Nanobody substitutions against the ribosomal processing cysteine protease Prp

The target is Prp from Sporolactobacillaceae: MIQVQVKRTHERELQTVTITGHAEAGPYGYDLICAGVSAVTFGAVNAVEELCGVALDIEQSEDGGYLSCSIPESIQNNSREQVTLLLEGMLSSLRTIEASYSEHIQVNDRQGGGKRA

The starting nanobody, numbered sequentially along its chain, is: QVQLVESGGGVVQPGRSLRLSCAASGSTDSIDRMGWYRQAPGKQRELVASIFIRSGRTNYADSVKGRFTISRDNSKNTMYLQMNSLKPEDTAVYYCYARTYDFRPGAFARMYNYWGQGTQVTVSS

None of these binders has been made or assayed, so all structures and effects on binding are predictions.

The starting nanobody is the first template, and the first variant changes its CDR3: Tyr101 to Val, Phe108 to Met and Ala109 to Asn. On the target, Tyr101 touches Phe42 and hydrogen-bonds to Asn46, Phe108 meets Ile19 and Val37, and Ala109 rests on Phe42. The modelled interaction gets weaker. Asn109 keeps alanine's contacts, but Val101 has no steady partner and Met108 shifts to the target's Cys34 and Ser38. Lost hydrophobic contact is a likely cost.

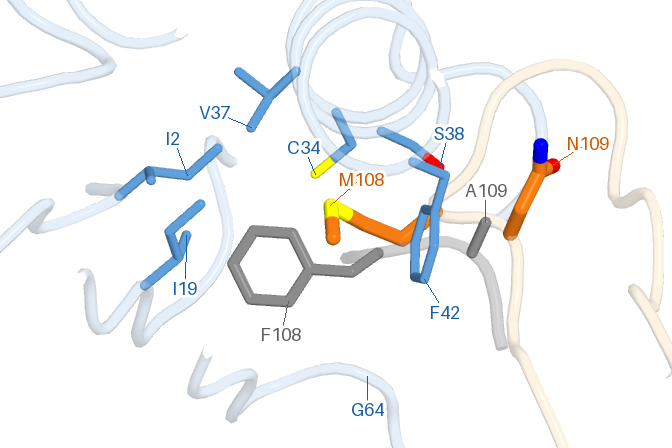
Phe108 to Met and Ala109 to Asn near target Val37, Ser38 and Phe42, with old side chains gray, new ones orange and target residues blue. Here and below, any dashes link polar atoms that lie close in one sampled model; the text goes by what most predictions agree on, which may be fewer bonds.

The next variant takes Arg110 to Leu and Met111 to Gly. Arg110 hydrogen-bonds to the target's Glu62 backbone, and Met111 lies against its Phe42 and Ile58. The pair is computed to be unfavorable. Leu110 turns toward target Thr41, Phe42 and Leu67, while Gly111 keeps only a backbone bond to target Gln60. Leucine may not make up for the missing methionine side chain.

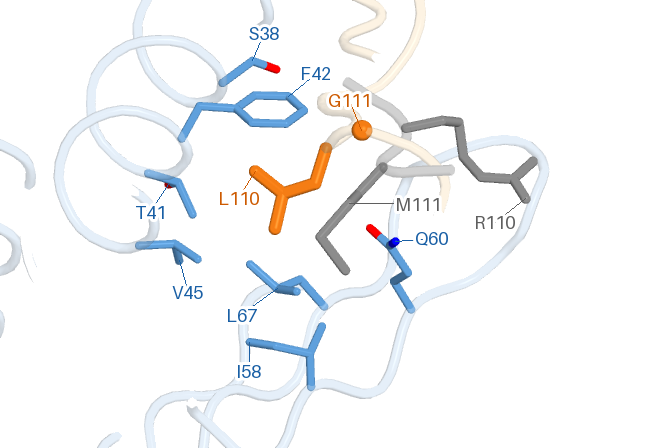
Arg110 to Leu and Met111 to Gly, with target Thr41, Phe42, Ile58 and Leu67.

Arg57 to Glu, in CDR2, is tried with Phe108 to Ser. Arg57 lies along the target's Glu50 and Leu51, and Phe108 covers its Ile19 and Val37. The modelled interaction weakens, and the nanobody cannot be placed reliably. An acid beside Glu50 and a small polar group at a hydrophobic site are both plausible causes.

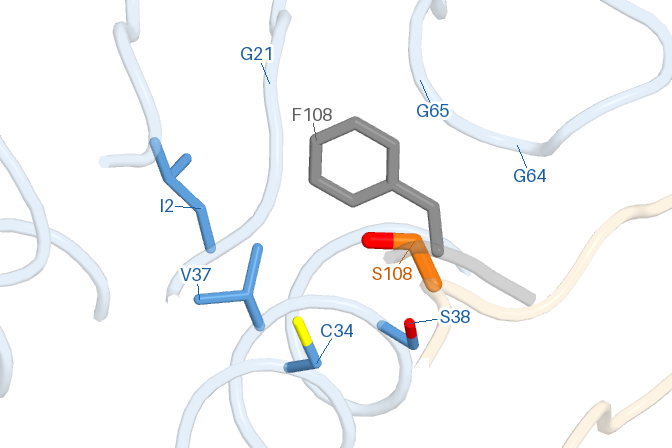
Phe108 to Ser, with target Cys34, Val37 and Ser38.

Gly106 to Glu and Ala109 to Glu alter residues that hydrogen-bond through their backbones, Gly106 to target Tyr28 and Ala109 to target Ser38 and Gln60. This variant is computed to be unfavorable. The glutamates touch the target's Tyr28 and Phe42, respectively, but those backbone bonds disappear. Larger, charged side chains may keep the loop from lying close.

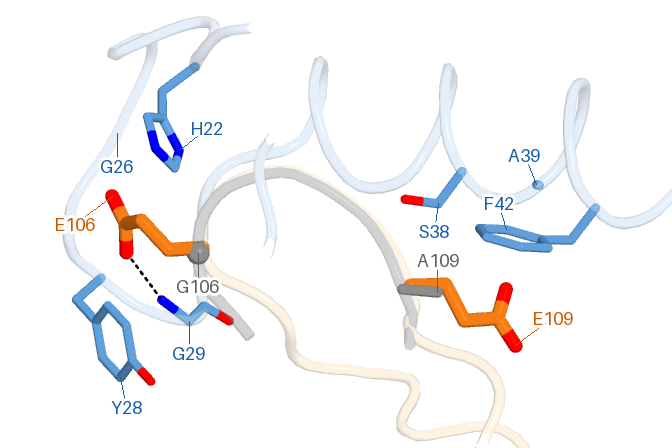
Gly106 to Glu and Ala109 to Glu, with target Tyr28, Ser38 and Phe42.

Asn59 to Asp comes with Phe108 to His. Asn59 hydrogen-bonds to the backbone of target Glu49, while Phe108 sits against target Ile19 and Val37. Here the modelled interaction gets much weaker, and no dependable binding arrangement emerges. Aspartate cannot donate asparagine's hydrogen bond, and histidine may be too polar for the hydrophobic site.

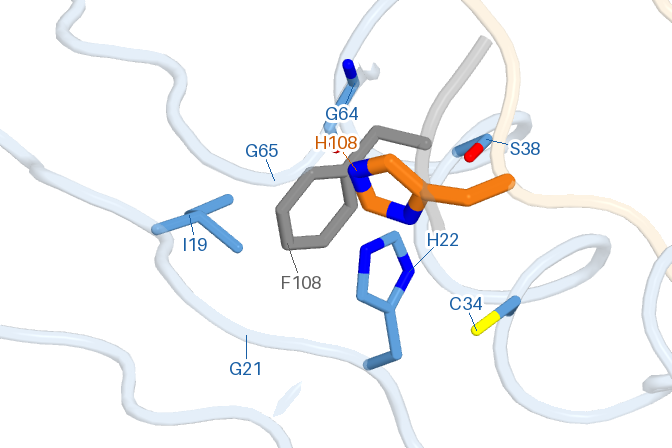
Phe108 to His, with target Ile19, Cys34 and Ser38.

Phe52 to Tyr and Arg110 to Trp replace residues touching the target's Glu49 and Glu50, and its Glu62, respectively. The result is a weaker modelled interaction. Tyr52 hydrogen-bonds to Glu50, and Trp110 spreads along target residues Gln60 to Gly64. The nanobody's Ser55 and Arg57 both lose contacts with Glu50, so the new bond may merely displace existing ones.

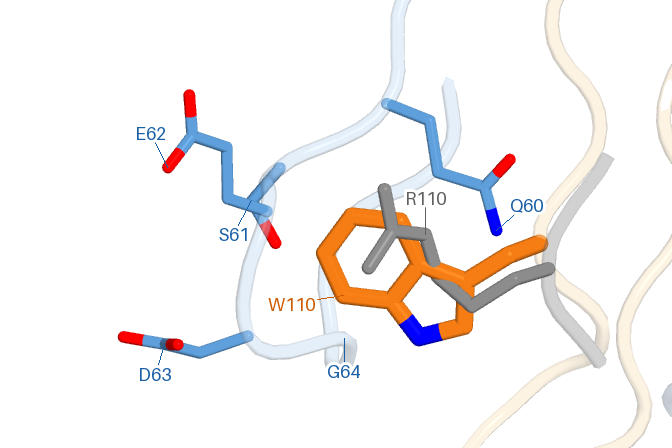
Arg110 to Trp, beside target Gln60 through Gly64.

Tyr101 to Phe is paired with Phe108 to Leu. Tyr101 leans on target Phe42 and hydrogen-bonds to target Asn46, and Phe108 contacts target Ile19 and Val37. The modelled interaction gets stronger, and this variant becomes the template. Both new residues keep the same neighbors, although the hydrogen bond goes with the hydroxyl. The contacts do not explain the gain, but leucine may fit its site more comfortably.

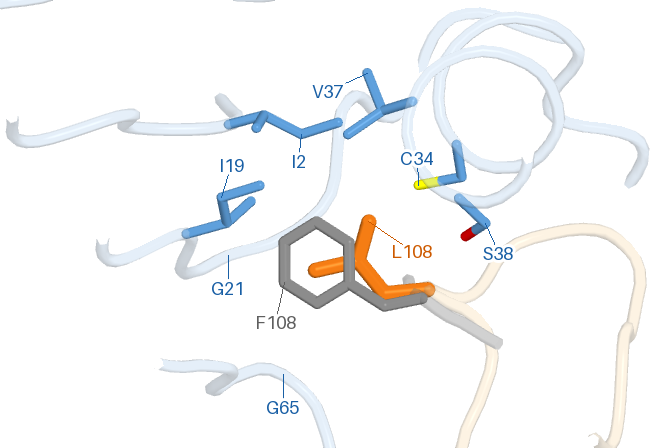
Phe108 to Leu, with target Ile2, Ile19 and Val37.

The next substitutions are Asp32 to Asn, Arg110 to Ile and Asn113 to His. Asp32, in CDR1, hydrogen-bonds to target Asn46, Arg110 bonds to the backbone of target Ser61 and Glu62, and Asn113 has no steady partner. Together they are computed to be favorable, and all are carried forward. Asn32 keeps its bond, Ile110 settles against target Asp63 and Gly64, and His113 stays free. The nanobody's Ala109 gains a backbone bond to target Gln60, suggesting a better-seated loop.

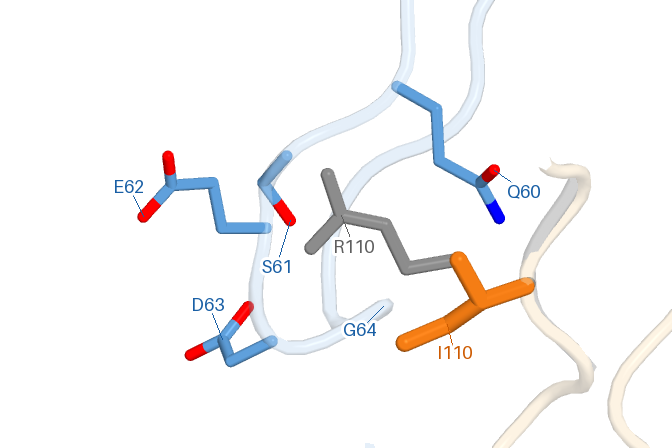
Arg110 to Ile, with target Glu62, Asp63 and Gly64.

Phe52 to Asn is combined with Ile110 to Leu. Phe52 covers the target's Asn46, Glu49 and Glu50, and Ile110 lies on its Asp63 and Gly64. The modelled interaction becomes far weaker. Asn52 hydrogen-bonds to Glu50 but gives up the ring's broad contact, and Leu110 only grazes the target loop. Both positions probably lose close packing.

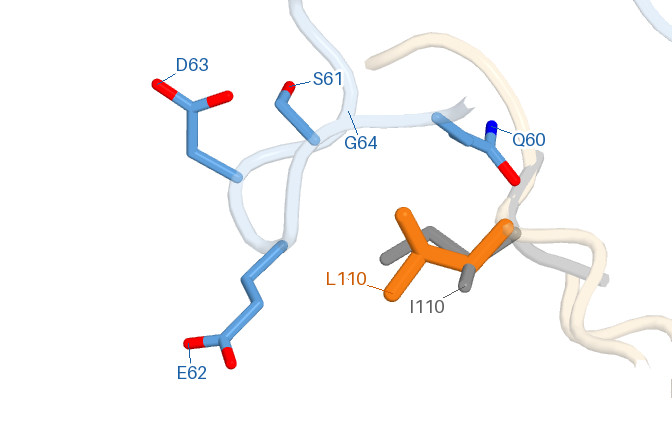
Ile110 to Leu, beside target Gln60 through Gly64.

Another variant makes Asn59 to Asp and Ala109 to Ser. Asn59 bonds to the target's Glu49 backbone, and Ala109 makes backbone bonds to its Ser38 and Gln60. This combination is computed to be strongly unfavorable. Ser109 adds a bond to Ser38 but loses Gln60, Asp59 finds no steady partner, and the nanobody's Arg33 loses its salt bridge to Glu49. Both variants with Asp59 fare poorly, which suggests repulsion from the target's glutamates.

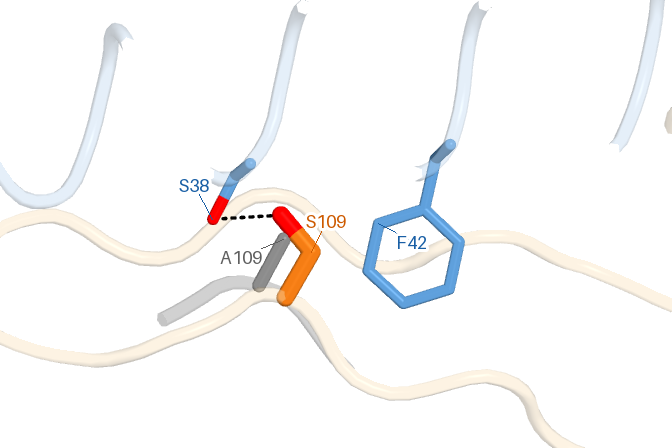
Ala109 to Ser, with target Ser38 and Phe42.

Met34 to Glu and Arg57 to Val follow. Met34 has no steady target contact, whereas Arg57 touches target Glu50 and Leu51. The modelled interaction is essentially unchanged, and the template stays. Glu34 remains off the interface and Val57 still touches Glu50, so position 57 apparently does not require a positive charge.

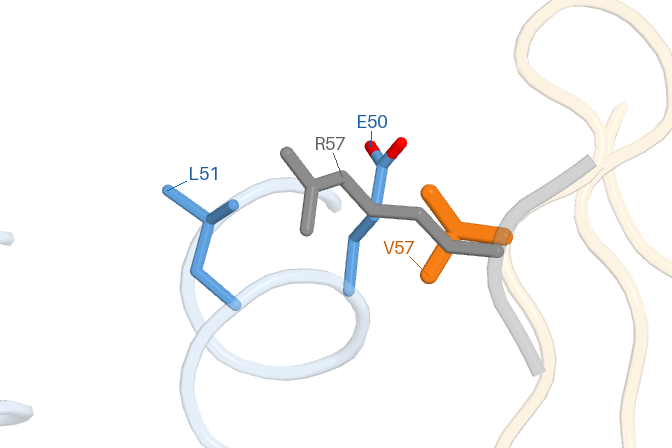
Arg57 to Val, with target Glu50 and Leu51.

Asn59 to Ile and Arg99 to Phe both change partners of target Glu49: Asn59 bonds to its backbone, and Arg99 forms a salt bridge with it while also bonding to target Asn46. The modelled interaction weakens sharply. The nanobody shifts, leaving Ile59 against target Glu50 and Phe99 against Asn46. Neither side chain can hydrogen-bond, which probably leaves this polar surface poorly matched.

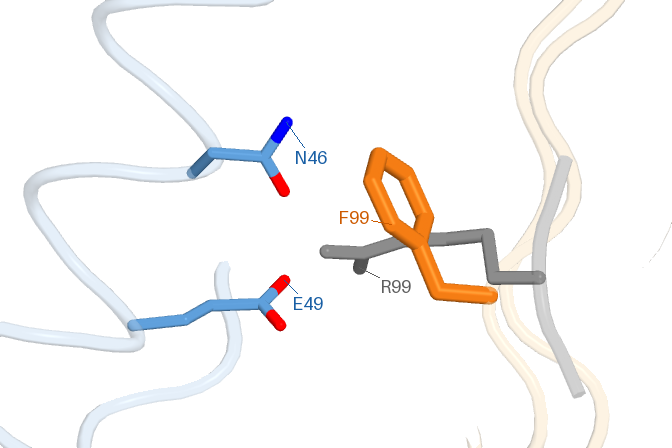
Arg99 to Phe, with target Asn46 and Glu49.

Asn32 to Gln, Pro105 to Tyr and Ala109 to Asp are made together. On the target, Asn32 bonds to Asn46, Pro105 brushes Asp31, and Ala109 meets Ser38, Phe42 and Gln60. The set is computed to be unfavorable. Gln32 loses its bond, Tyr105 makes backbone bonds to target Gly29, Tyr30 and Asp31, and Asp109 keeps alanine's partners. The nanobody's Phe103 leaves target Ser38 and Ala39, so the new bonds may come at the expense of packing.

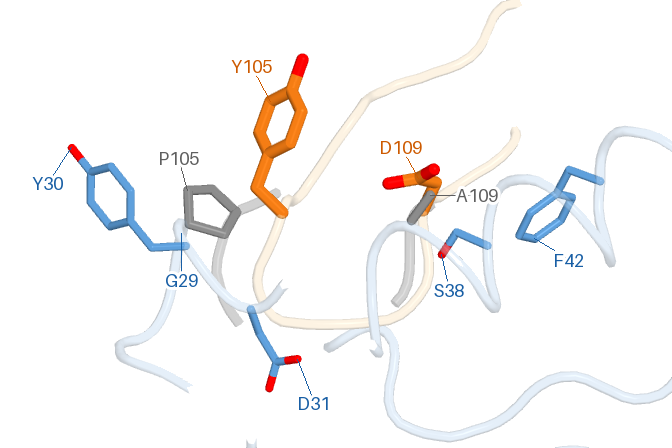
Pro105 to Tyr and Ala109 to Asp, with target Gly29, Asp31, Ser38 and Phe42.

Arg54 to Gly and Tyr112 to Leu involve residues with no steady hold on the target. The modelled interaction strengthens, making this the new template. Neither new residue gains a partner, although the nanobody's Leu108 now reaches target Ile2 and some contacts elsewhere are lost. The cause is unclear and may lie in loop shape.

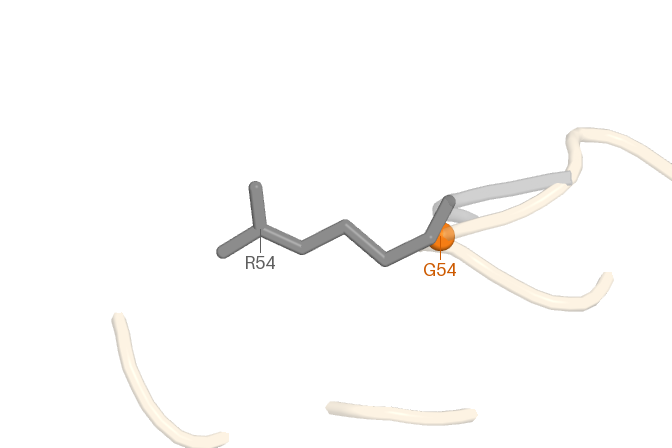
Arg54 to Gly, with no target residue close enough to be drawn.

Phe52 to Trp accompanies Gly106 to Ala. Phe52 spans the target's Asn46, Glu49 and Glu50, and Gly106 makes a backbone bond with its Glu24. The modelled interaction gets weaker. Trp52 keeps the same neighbors, but Ala106 loses the bond and only skims the target, and the nanobody's Asn59 lets go of Glu49. The larger ring may disturb CDR2, or the CDR3 turn may need glycine's flexibility.

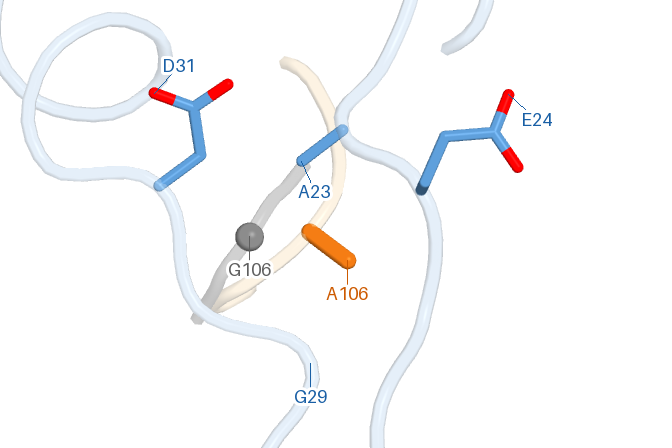
Gly106 to Ala, with target Ala23, Glu24 and Gly29.

Arg57 to Ser, Asn59 to Thr and Arg99 to Leu come next. The arginines form salt bridges with target Glu50 and Glu49, respectively, and Asn59 bonds to the Glu49 backbone. This variant is computed to be unfavorable. Ser57 and Thr59 both contact Glu50, but Leu99 has no steady partner. Removing both positive charges likely leaves the glutamates undercompensated.

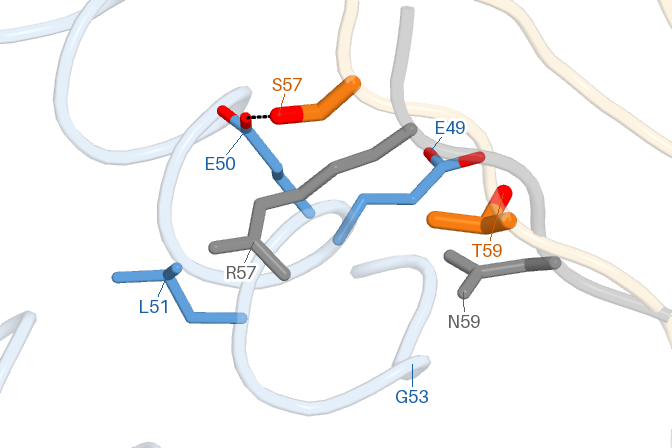
Arg57 to Ser and Asn59 to Thr, with target Glu49 and Glu50.

Arg57 to Leu is joined by Asn59 to Arg. Again, Arg57 starts in a salt bridge with target Glu50, and Asn59 in a bond to the target's Glu49 backbone. The modelled interaction gets stronger, and both substitutions enter the template. Leu57 rests against Glu50, while Arg59 bonds to the backbone of target Glu50 and Leu51 and touches Gly53. These residues lie at the end of a helix, where exposed carbonyls plausibly suit a positively charged donor.

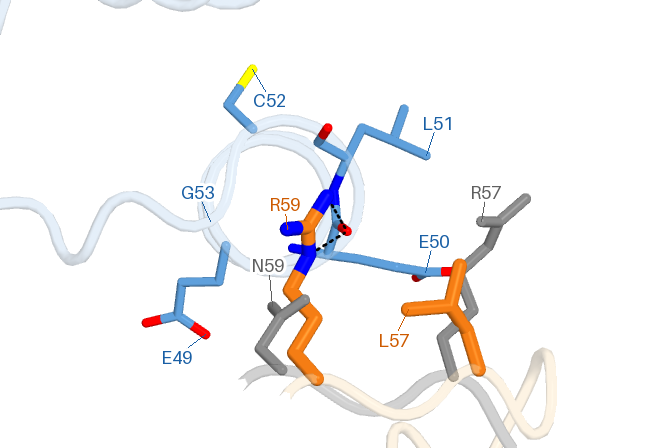
Arg57 to Leu and Asn59 to Arg, with target Glu50, Leu51 and Gly53.

Phe52 to Ile is tested with Met111 to Ile. Phe52 covers the target's Asn46, Glu49 and Glu50, while Met111 touches its Phe42 and makes a backbone bond to its Gln60. The pair is computed to be highly unfavorable. Ile111 preserves both contacts, but Ile52 reaches only Glu50, and the nanobody's Ser55 and Arg59 each lose a hydrogen bond. Loss of the flat ring is the likelier cause, though it is not tested alone.

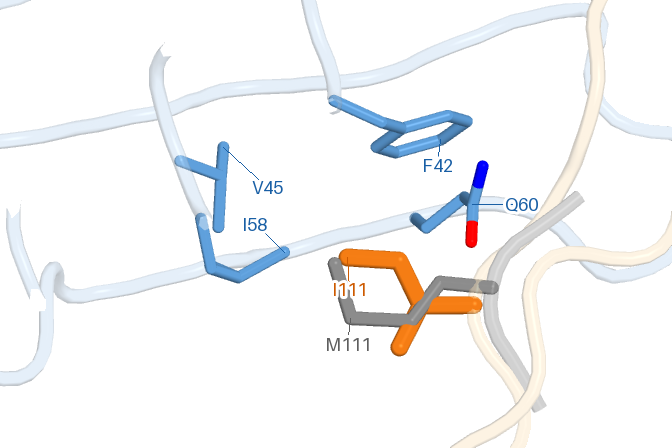
Met111 to Ile, with target Phe42, Ile58 and Gln60.

The best design is the template carrying Asn32, Gly54, Leu57, Arg59, Phe101, Leu108, Ile110, Leu112 and His113. Its interface is confidently modelled, and its computed interaction is much stronger than that of the starting nanobody.

Its sequence is: QVQLVESGGGVVQPGRSLRLSCAASGSTDSINRMGWYRQAPGKQRELVASIFIGSGLTRYADSVKGRFTISRDNSKNTMYLQMNSLKPEDTAVYYCYARTFDFRPGALAIMLHYWGQGTQVTVSS

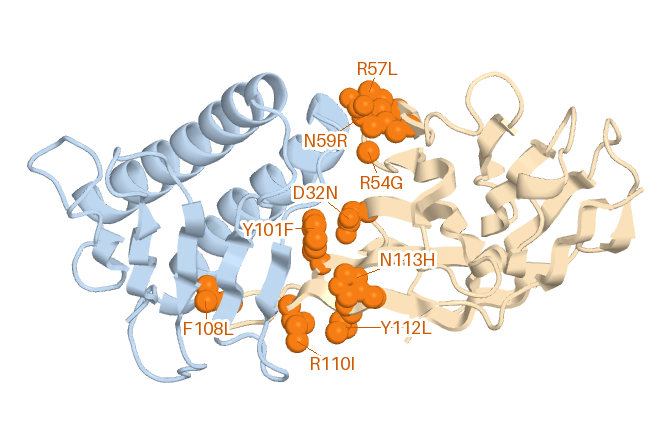
The final complex, with the target pale blue, the nanobody pale orange and side chains that differ from the start as orange spheres.

Around the target's Asn46, Glu49 and Glu50, the predictions favor positive charges and hydrogen-bond donors arranged around a flat ring. The nanobody's Arg33 and Arg99 pair with Glu49, Ser55 bonds to Glu50, Arg59 engages the backbone at the helix end, and Phe52 covers the surface. Position 57 can be aliphatic.

In CDR3, they favor hydrophobic side chains and close backbone contact. Phe101 and Met111 meet the target's Phe42, Phe103 lies over its Ala35, Ser38 and Ala39, Leu108 sits among its Ile2, Cys34 and Val37, and Ile110 rests on its Gly64. Small residues, Gly106 and Ala109, suit the points where the loop backbone bonds to the target.

The models argue against adding acidic residues at the interface, putting polar residues at 108, enlarging 106 or 109, and replacing Phe52 or Arg99. Because every variant combines substitutions, these preferences are inferred from patterns across variants.